# Antibody substitutions against a DUF4031 domain-containing protein

The target is a DUF4031 domain-containing protein from Burkholderiaceae, and the sequence shown may be one domain of it. The site considered here combines several helical stretches, a short strand and neighboring loops.

Target sequence: MTVYVDDMYRHPIGEFKTKSGRVYKMSYLIADTTEELLAMVREIGINPKWIQRPGTRDEHFDIAISKRAAAIAAGAIPITYRQCGAMNKRRKVTGSLGEPGDAIEWLEQFIASRRGSRAADRHRDGRTPDEFPEAR

The binder is an antibody Fv, with residues numbered sequentially along each chain shown.

Starting design: VH: QVQLVQSGAEVKKPGASVKVSCKASGYTFTEDGIHWVRQAPGQGLEWVGWILAPDGITFYAQKFRGRVTMTRDTSISTAYMELSRLRSDDTAVYYCARQPMNSSIFILEYWGRGTLVTVSS VL: QAVLTQPPSVSGAPGQRVTISCTGSSSNIGGGVGVHWYQQLPGTAPKLLIYGNKKRPSGVPDRFSGSKSGTSASLAITGLQAEDEADYYCQSRESGKNIVVFGGGTQLTVL

This is the structural model for those sequences.
């Protein structure tokens, strides 16, 4: 049972700019279970009400750089934003995040498998393979 | 080609400190972690700790907490391990090893050649 | 004391199969974390041999294989060759933590 935090803050997709022009750099915090996720945010001082998409495959928190450092100090495993996106897709498909280390390979194989079995009827869209789960 | 070039052998007296360097090339240093692992003569591998290069966040094995400091200089792609209050049982080869973050976590894929630190009176 | 337990030594004749066990607990291998294996030839740095329980890096022959079950992992070497004589280490992490754990090492002798 593990909590993970990504490095989205290092990339343009992790920047959030308010109407006042203030820039925030955010990362995703995800966990194997809702209980572990909530326990982590309580420990690092984040209000549980900010949970995104609770109870779904896209459940996460967006956390600032200072809270990312606190999460890692509290035992969260640092991952890349590509690993995080692949793990979230794997959870959506299989029900489990699994290990970060094979997540990108799993996703590539999953996409290739779907192309091989459904290619004749599929419309291809222009999305990149590195897309994160998005907050709605 | 990934390379980790470590500083040369050191001879120290008990109570002194040593600082070992590990210069990385062939990859983006600021994306990955650097682990330090030591091996006393005739003994097995012992994990000392790691530093996450982009933010400098560190974790140390309990045994070394209070005596070890790991740092990095991202401008020259170099990681450092400093061990203080040396004693004779700190005599070992000290390795740095790269953890690529885009594969299995805590995988030590590429290793330096090691730095012998000898502590003797 | 090593957190992961390996036999201190194993031996085999050329062409034979040997296995090296790595026994942990529910707080590491049994917690669903990956197991990695390293080969250390005399006088050299360790080299990654197996990662993620069973994956081989490029350049590692397929006669090296790994497996994991419960709280234990195993490295198998088939078609044993003289150059396989080395020390072998398993490695994992404490589940849910940023802490690496190693086995005590196994000296493989080729007879």
């Amino acid at each position: 049972m593990t909590v993970y935090v990504d490095d989205m803050y290092r990339h343009p997709i992790g920047e959030f700019k308010t109407k006042s022009g203030r820039v925030y750099k955010m990362s995703y915090l995800i966990a194997d279970t809702t209980e572990e996720l909530l326990a982590m945010v309580r420990e690092i001082g984040i209000n549980p009400k900010w949970i995104q998409r609770p109870g779904t495959r896209d459940e996460h928190f967006d956390i600032a750089i200072s809270k990312r450092a606190a999460a890692i100090a509290a035992g969260a495993i640092p991952i890349t934003y590509r690993q995080c996106g692949a793990m979230n897709k794997r959870r959506k498909v299989t029900g489990s995040l699994g290990e970060p280390g094979d997540a990108i390979e799993w996703l590539e194989q999953f996409i290739a498998s779907r192309r091989g079995s459904r290619a004749a009827d599929r419309h291809r869209d222009g999305r990149t393979p590195d897309e994160f789960p998005e907050a709605r | 080609q990934v390379q980790l070039v470590q500083s040369g052998a050191e001879v120290k007296k008990p109570g002194a400190s040593v600082k070992v360097s590990c210069k990385a090339s062939g990859y983006t240093f600021t994306e990955d972690g650097i682990h330090w692992v030591r091996q006393a003569p005739g003994q097995g591998l012992e994990w000392v700790g790691w530093i996450l290069a982009p933010d400098g966040i560190t974790f140390y094995a309990q045994k070394f907490r209070g005596r070890v400091t790991m740092t990095r200089d991202t401008s020259i792609s170099t990681a450092y391990m400093e061990l203080s209050r040396l004693r004779s049982d700190d005599t070992a080869v000290y390795y740095c090893a790269r953890q690529p973050m885009n594969s299995s976590i805590f995988i030590l894929e590429y290793w330096g050649r090691g730095t012998l630190v000898t502590v003797s009176s | 004391q090593a957190v992961l337990t390996q036999p201190p030594s194993v031996s085999g004749a050329p062409g034979q199969r040997v296995t090296i066990s790595c026994t942990g607990s529910s707080s590491n291998i049994g917690g669903g974390v990956g197991v990695h294996w390293y080969q250390q030839l005399p006088g050299t740095a360790p080299k990654l041999l197996i990662y993620g329980n069973k994956k081989r890096p490029s350049g590692v022959p397929d006669r090296f294989s790994g497996s994991k079950s419960g709280t234990s992992a195993s490295l198998a070497i088939t078609g044993l060759q003289a150059e396989d004589e080395a020390d072998y280490y398993c490695q994992s992490r404490e589940s849910g933590k940023n802490i690496v754990v190693f086995g005590g090492g196994t000296q493989l002798t080729v007879l």

All structures and outcomes here are computed rather than measured, so every statement about binding is a prediction. Each design is made from, and compared with, the best one so far, called the template.

## Light-chain p.Gly96Tyr

The starting antibody cannot be placed reliably on the target, so Gly96 in CDR-L3 has no assignable contacts. What does tyrosine do here?

Result: The design scores below the template. Its placement is also uncertain, leaving no contacts to explain the difference.

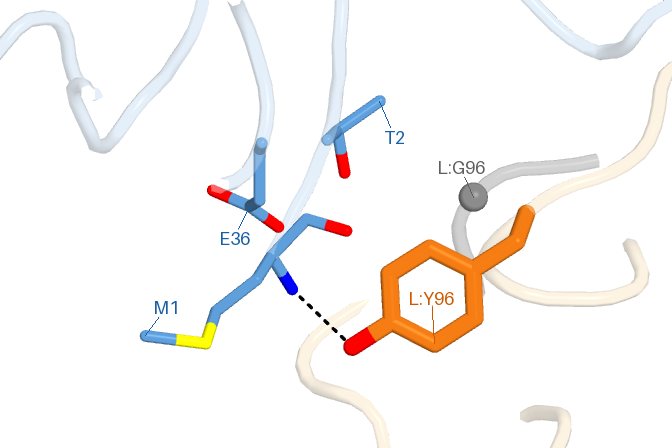
Light-chain p.Gly96Tyr, with the old side chain gray, the new one orange, and target Met1, Thr2 and Glu36 blue. Dashes in these pictures mark polar contacts in a single prediction; the text follows the consensus of the predictions, so the two can differ.

## Light-chain p.Ser95His

Neighboring Ser95 in CDR-L3 likewise has no known partner. How does histidine compare?

Result: The substitution is predicted to strengthen binding and is carried forward. The antibody now takes a defined position, with His95 resting against target Met1 and hydrogen-bonding to its backbone. The larger polar ring may provide a foothold beyond serine's reach.

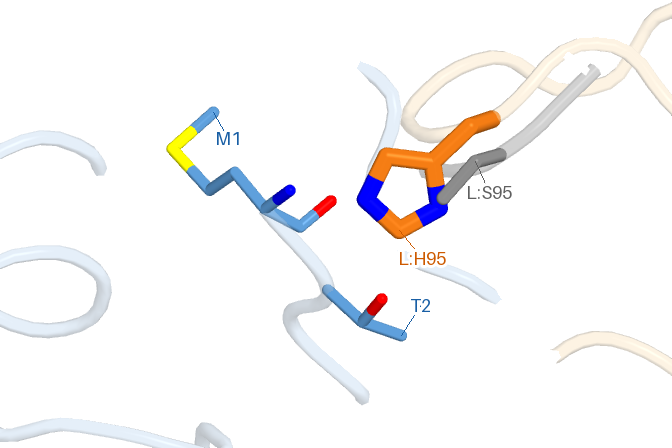
Light-chain p.Ser95His beside target Met1 and Thr2.

## Heavy-chain p.Pro54Asp

Pro54 in CDR-H2 grazes target Arg10. What happens with a negatively charged aspartate?

Result: This design comes out far behind in the prediction and has no dependable placement. An acid near arginine looks attractive, but the cost of stripping water from it may outweigh any pairing.

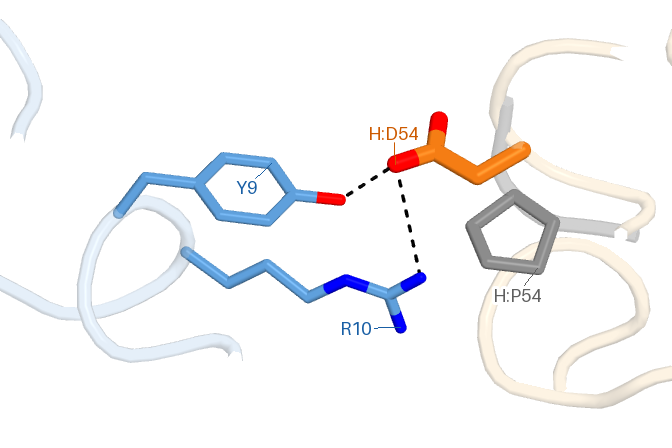
Heavy-chain p.Pro54Asp with target Tyr9 and Arg10.

## Heavy-chain p.Pro54Leu

The template still has Pro54 in light contact with target Arg10. How does leucine fare?

Result: It scores above the template and is kept. Leu54 only brushes target Tyr9, but the wider interface shifts. Heavy-chain Ile57 gains packing with target Ala73, light-chain Val33 meets target Glu99, and light-chain Lys54 forms a salt bridge with target Glu105. Heavy-chain Trp50 and Leu52 lose their packing against target Pro78, and heavy-chain Asp55 loses its salt bridge to target Arg68. The benefit probably comes from this resettling, which a nonpolar residue free of proline's backbone constraint may permit.

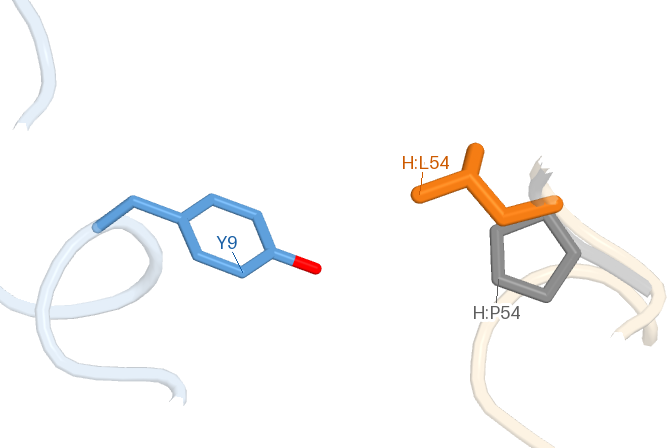
Heavy-chain p.Pro54Leu near target Tyr9, with the earlier antibody overlaid on the new pose.

## Light-chain p.Gly32His

Gly32 in CDR-L1 lies just within reach of target Glu99 and Asp102. What follows from adding a histidine ring?

Result: The change is computed to be strongly unfavorable, and the complex can no longer be modeled with confidence. The loop may need glycine's small size or backbone freedom.

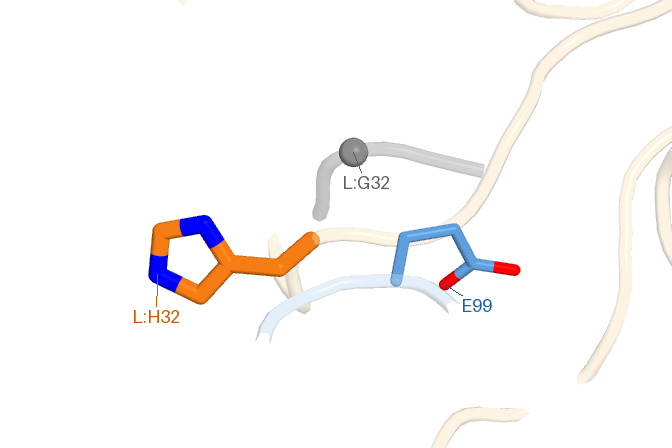
Light-chain p.Gly32His with target Glu99.

## Heavy-chain p.Glu109Asp

Glu109 in CDR-H3 makes no consistent contact with the target. Does shortening it to aspartate matter?

Result: The design scores about level with the template, which stays. Asp109 also lacks a regular partner, so the interface probably feels little of the change.

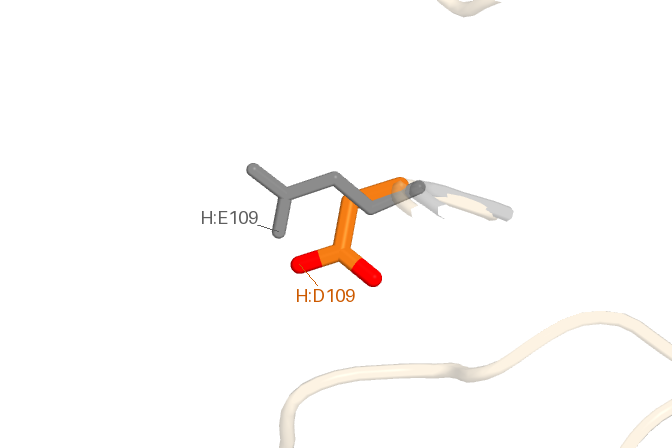
Heavy-chain p.Glu109Asp, with no target residue close enough to draw.

## Heavy-chain p.Ser103Asp

Ser103 in CDR-H3 skims target Thr80 and Gln83. What does aspartate do in its place?

Result: It comes out ahead in the prediction and joins the template. Asp103 forms a salt bridge with target Arg82, hydrogen-bonds to target Thr80 and packs against target Arg82 and Ile104. It also makes a backbone hydrogen bond with target Gln83. Elsewhere, heavy-chain Glu31 gains a salt bridge to target Arg10. The carboxylate likely suits this spot because a positive charge and a hydrogen-bond donor are both within reach.

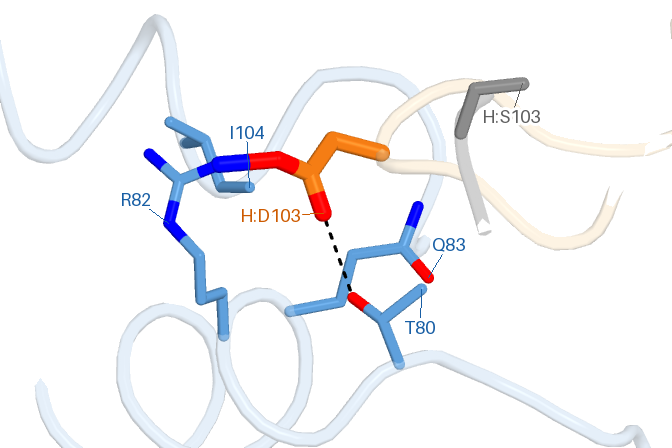
Heavy-chain p.Ser103Asp among target Thr80, Arg82, Gln83 and Ile104.

## Light-chain p.Asn98Gln

Asn98 in CDR-L3 hydrogen-bonds to the backbone of target Ala76 and lies against target Ile77. How does a longer amide compare?

Result: Glutamine is predicted to weaken binding. It keeps the hydrogen bond but loses the packing, suggesting that asparagine's length lets it do both jobs.

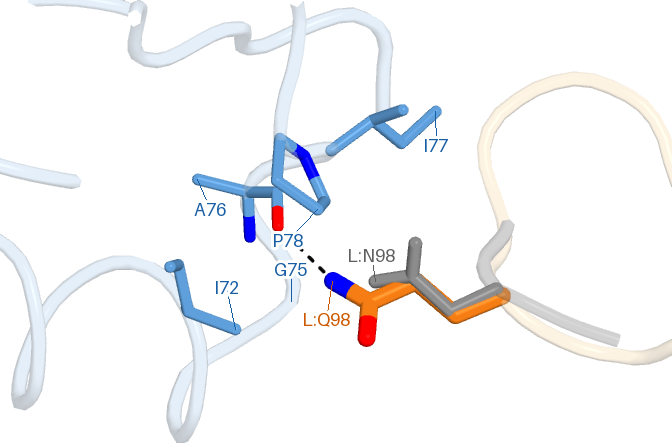
Light-chain p.Asn98Gln near target Ala76, Ile77 and Pro78.

## Heavy-chain p.Phe106Tyr

Phe106 in CDR-H3 makes glancing contact with target Ile77. What is the effect of adding a hydroxyl to its ring?

Result: The design scores below the template. Tyr106 only grazes target Ile77 and Pro78, and its hydroxyl may lack a partner on this nonpolar patch.

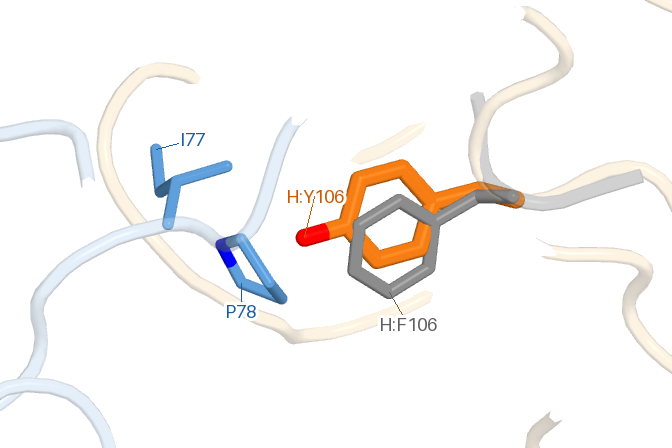
Heavy-chain p.Phe106Tyr beside target Ile77 and Pro78.

## Light-chain p.Val33Arg

Val33 in CDR-L1 sits against target Glu99. How does a positively charged arginine fare there?

Result: Binding is predicted to weaken sharply, and no reliable arrangement emerges. Arginine may be too long for the space valine fills, despite the opposite charge nearby.

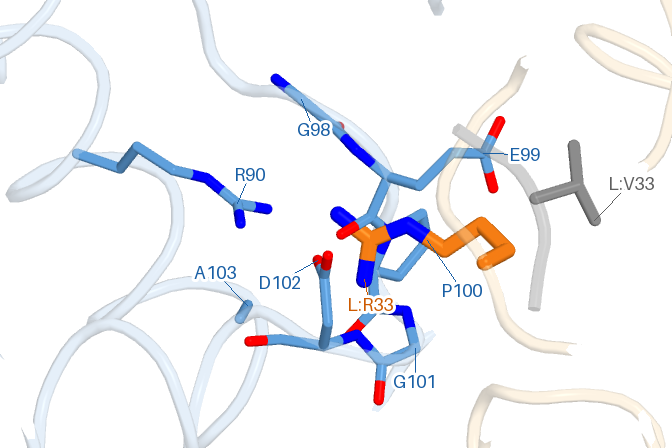
Light-chain p.Val33Arg overlaid on the template's pose, near target Arg90, Glu99, Pro100 and Asp102.

## Light-chain p.His95Ser

In the current template, His95 in CDR-L3 packs against target Glu99 and hydrogen-bonds to it. What happens when serine returns?

Result: The reversal is computed to be unfavorable. Ser95 scarcely reaches target Glu99, although heavy-chain Leu54 gains packing with target Tyr9. Histidine's reach appears useful even with a different partner than before.

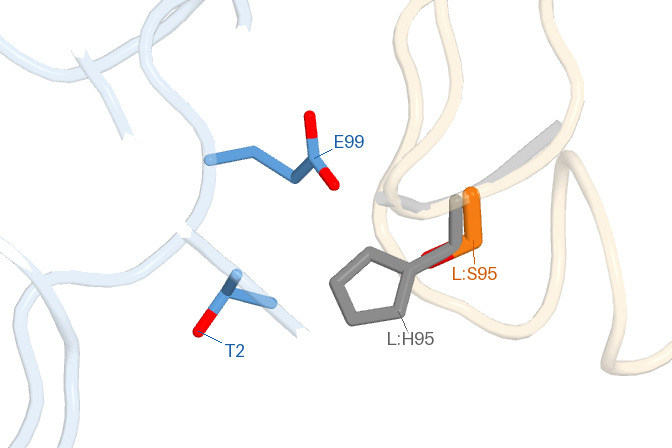
Light-chain p.His95Ser with target Thr2 and Glu99.

## Heavy-chain p.Ile57Val

Ile57 in CDR-H2 rests on the target's helical residues Ala69, Ile72 and Ala73. What does valine, one carbon smaller, change?

Result: The prediction is essentially unchanged, and the template keeps isoleucine. Val57 holds the same partners, while heavy-chain Leu54 gains packing with target Tyr9. Both isoleucine and valine branch next to the backbone, which may preserve the fit.

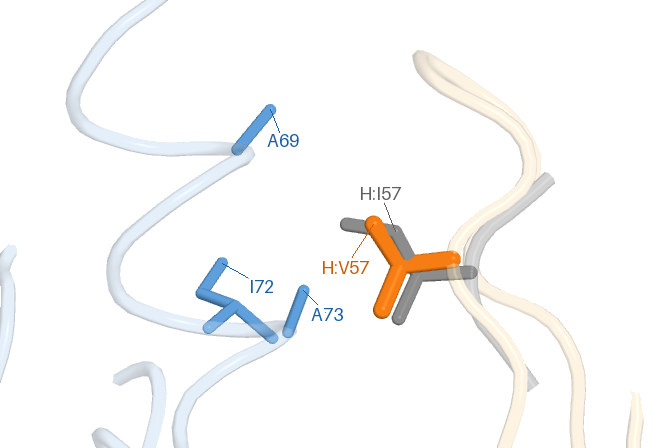
Heavy-chain p.Ile57Val beside target Ala69, Ile72 and Ala73.

## Heavy-chain p.Ile105Leu

Ile105 in CDR-H3 lies against target Pro100. How does its isomer leucine compare?

Result: This design scores far below the template. Leu105 packs against target Gly101 instead, and heavy-chain Asp103 loses its hydrogen bond to target Thr80 and its packing with target Arg82. Heavy-chain Glu31 trades its salt bridge with target Arg10 for a backbone hydrogen bond. Heavy-chain Ser104 gains a hydrogen bond to the backbone of target Pro78 and packing with target Ile79. Moving one branch seems to displace the loop, at a cost these gains do not cover.

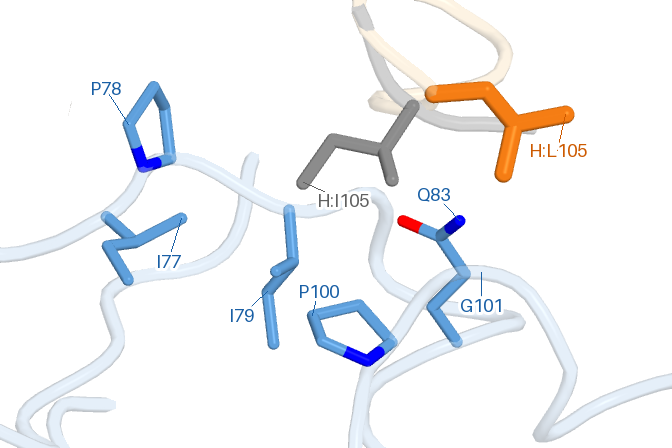
Heavy-chain p.Ile105Leu near target Pro78, Ile79, Pro100 and Gly101.

## Light-chain p.Gly96Leu

Gly96 in CDR-L3 now brushes target Met1, Gly75, Ile77 and Glu99. What does leucine do among these neighbors?

Result: It comes out well behind in the prediction, and the antibody's position becomes uncertain. Since tyrosine also scores below glycine here, limited room or a glycine-dependent turn is plausible.

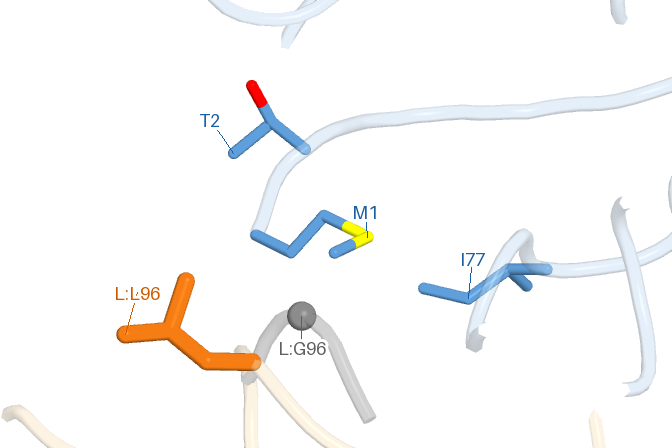
Light-chain p.Gly96Leu overlaid on the template's pose, with target Met1, Thr2 and Ile77.

## Heavy-chain p.Ile57Leu

Ile57 in CDR-H2 still covers target Ala69, Ile72 and Ala73. Does moving its branch outward make a difference?

Result: Leucine is computed to be unfavorable. It retains target Ala69 and Ile72 but loses Ala73. Given valine's result, the branch position seems to matter more than size.

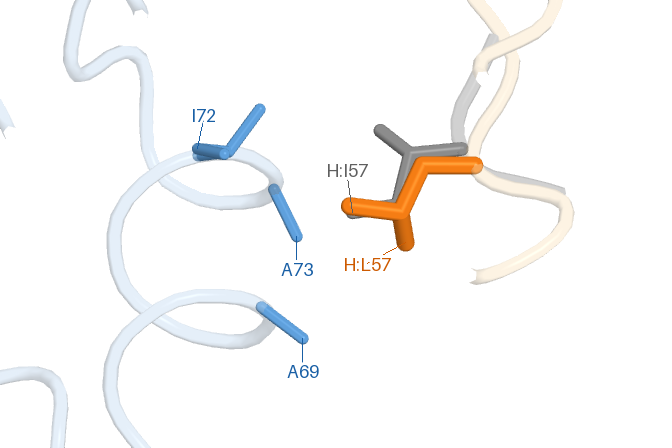
Heavy-chain p.Ile57Leu with target Ala69, Ile72 and Ala73.

## Heavy-chain p.Leu52Pro

Leu52 in CDR-H2 leans on target Ile72. What happens with proline?

Result: The substitution is predicted to weaken binding greatly, leaving no trustworthy model of the complex. Proline has less reach and no backbone amide hydrogen, so it may both remove packing and distort the loop.

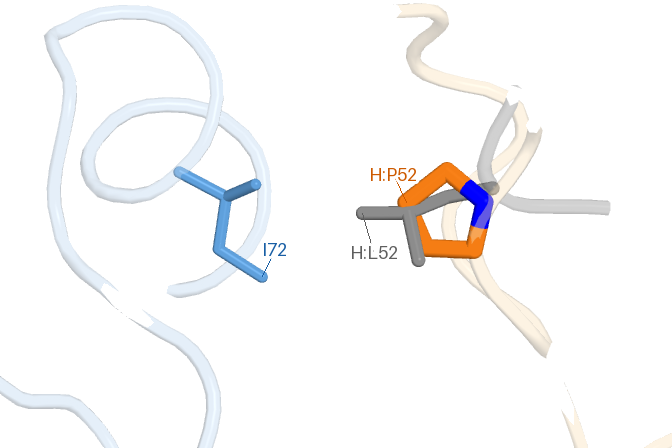
Heavy-chain p.Leu52Pro beside target Ile72.

## Light-chain p.Gly32Lys

Gly32 in CDR-L1 makes faint contact with target Glu99. How does a positively charged lysine fare?

Result: The design comes out far behind in the prediction. Lys32 forms a salt bridge with target Asp32, and heavy-chain Leu54 gains packing with target Tyr9. However, light-chain Val33 and His95 lose their packing against target Glu99, as does heavy-chain Asp55 against target Ala69. Together with the histidine result, this suggests that a large side chain here upsets the antibody's seating.

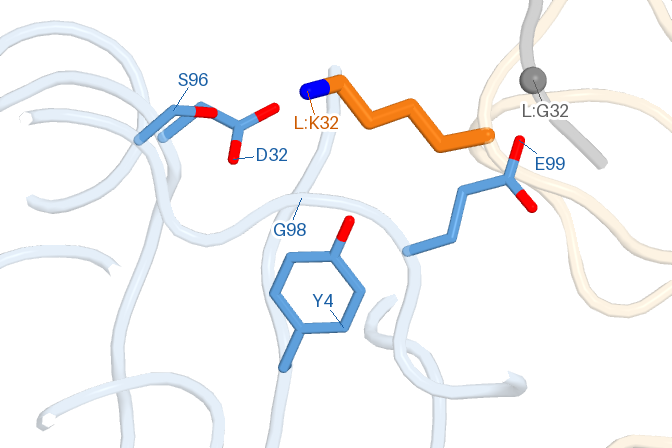
Light-chain p.Gly32Lys near target Tyr4, Asp32 and Glu99, with the earlier antibody overlaid on the new pose.

## The substitutions carried forward

The best design in the series combines light-chain p.Ser95His with heavy-chain p.Pro54Leu and p.Ser103Asp. It scores far above the start, and its interface is predicted with moderate confidence.

Final design: VH: QVQLVQSGAEVKKPGASVKVSCKASGYTFTEDGIHWVRQAPGQGLEWVGWILALDGITFYAQKFRGRVTMTRDTSISTAYMELSRLRSDDTAVYYCARQPMNDSIFILEYWGRGTLVTVSS VL: QAVLTQPPSVSGAPGQRVTISCTGSSSNIGGGVGVHWYQQLPGTAPKLLIYGNKKRPSGVPDRFSGSKSGTSASLAITGLQAEDEADYYCQSREHGKNIVVFGGGTQLTVL

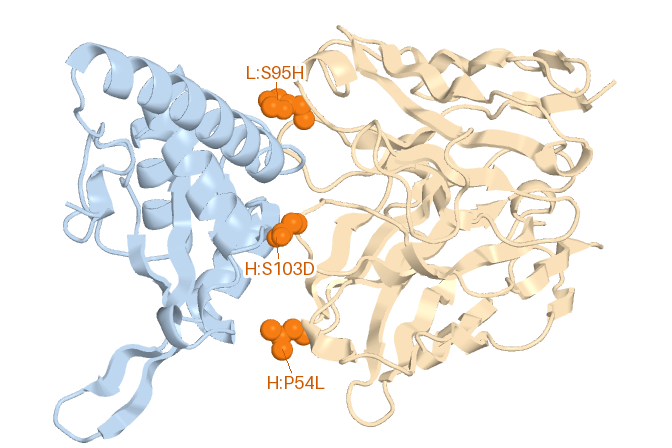
The whole complex, with the target pale blue, the antibody pale orange and side chains that differ from the start as orange spheres.

## What this target wants from a binder

The predictions favor closely fitted nonpolar side chains over the target's Ala69, Ile72 and Ala73. Heavy-chain Leu52, Ile57 and Phe59 converge on target Ile72, with heavy-chain Asp55 alongside at target Ala69. In that loop, isoleucine or valine suits position 57, and leucine is preferred at 54. In CDR-H3, Met101 covers target Pro78 and Ile105 covers target Pro100.

Polar groups are favored where they meet a specific partner. Heavy-chain position 103 suits a short acid facing target Thr80 and Arg82. Light-chain 95 suits histidine, which joins light-chain Val33 and Arg93 around target Glu99, and light-chain 98 suits asparagine beside target Ala76 and Ile77. Modeled salt bridges also link heavy-chain Glu31 to target Arg10 and light-chain Lys54 to target Glu105, although no substitution tests them directly.

In the light chain, the predictions argue against bulk at Gly32 and Gly96, arginine at 33 and a longer amide at 98. In the heavy chain, they disfavor proline at 52, aspartate at 54, leucine at 57 or 105, and tyrosine at 106. A nearby opposite charge is not enough by itself: the predictions favor added charge where the surrounding fit is preserved.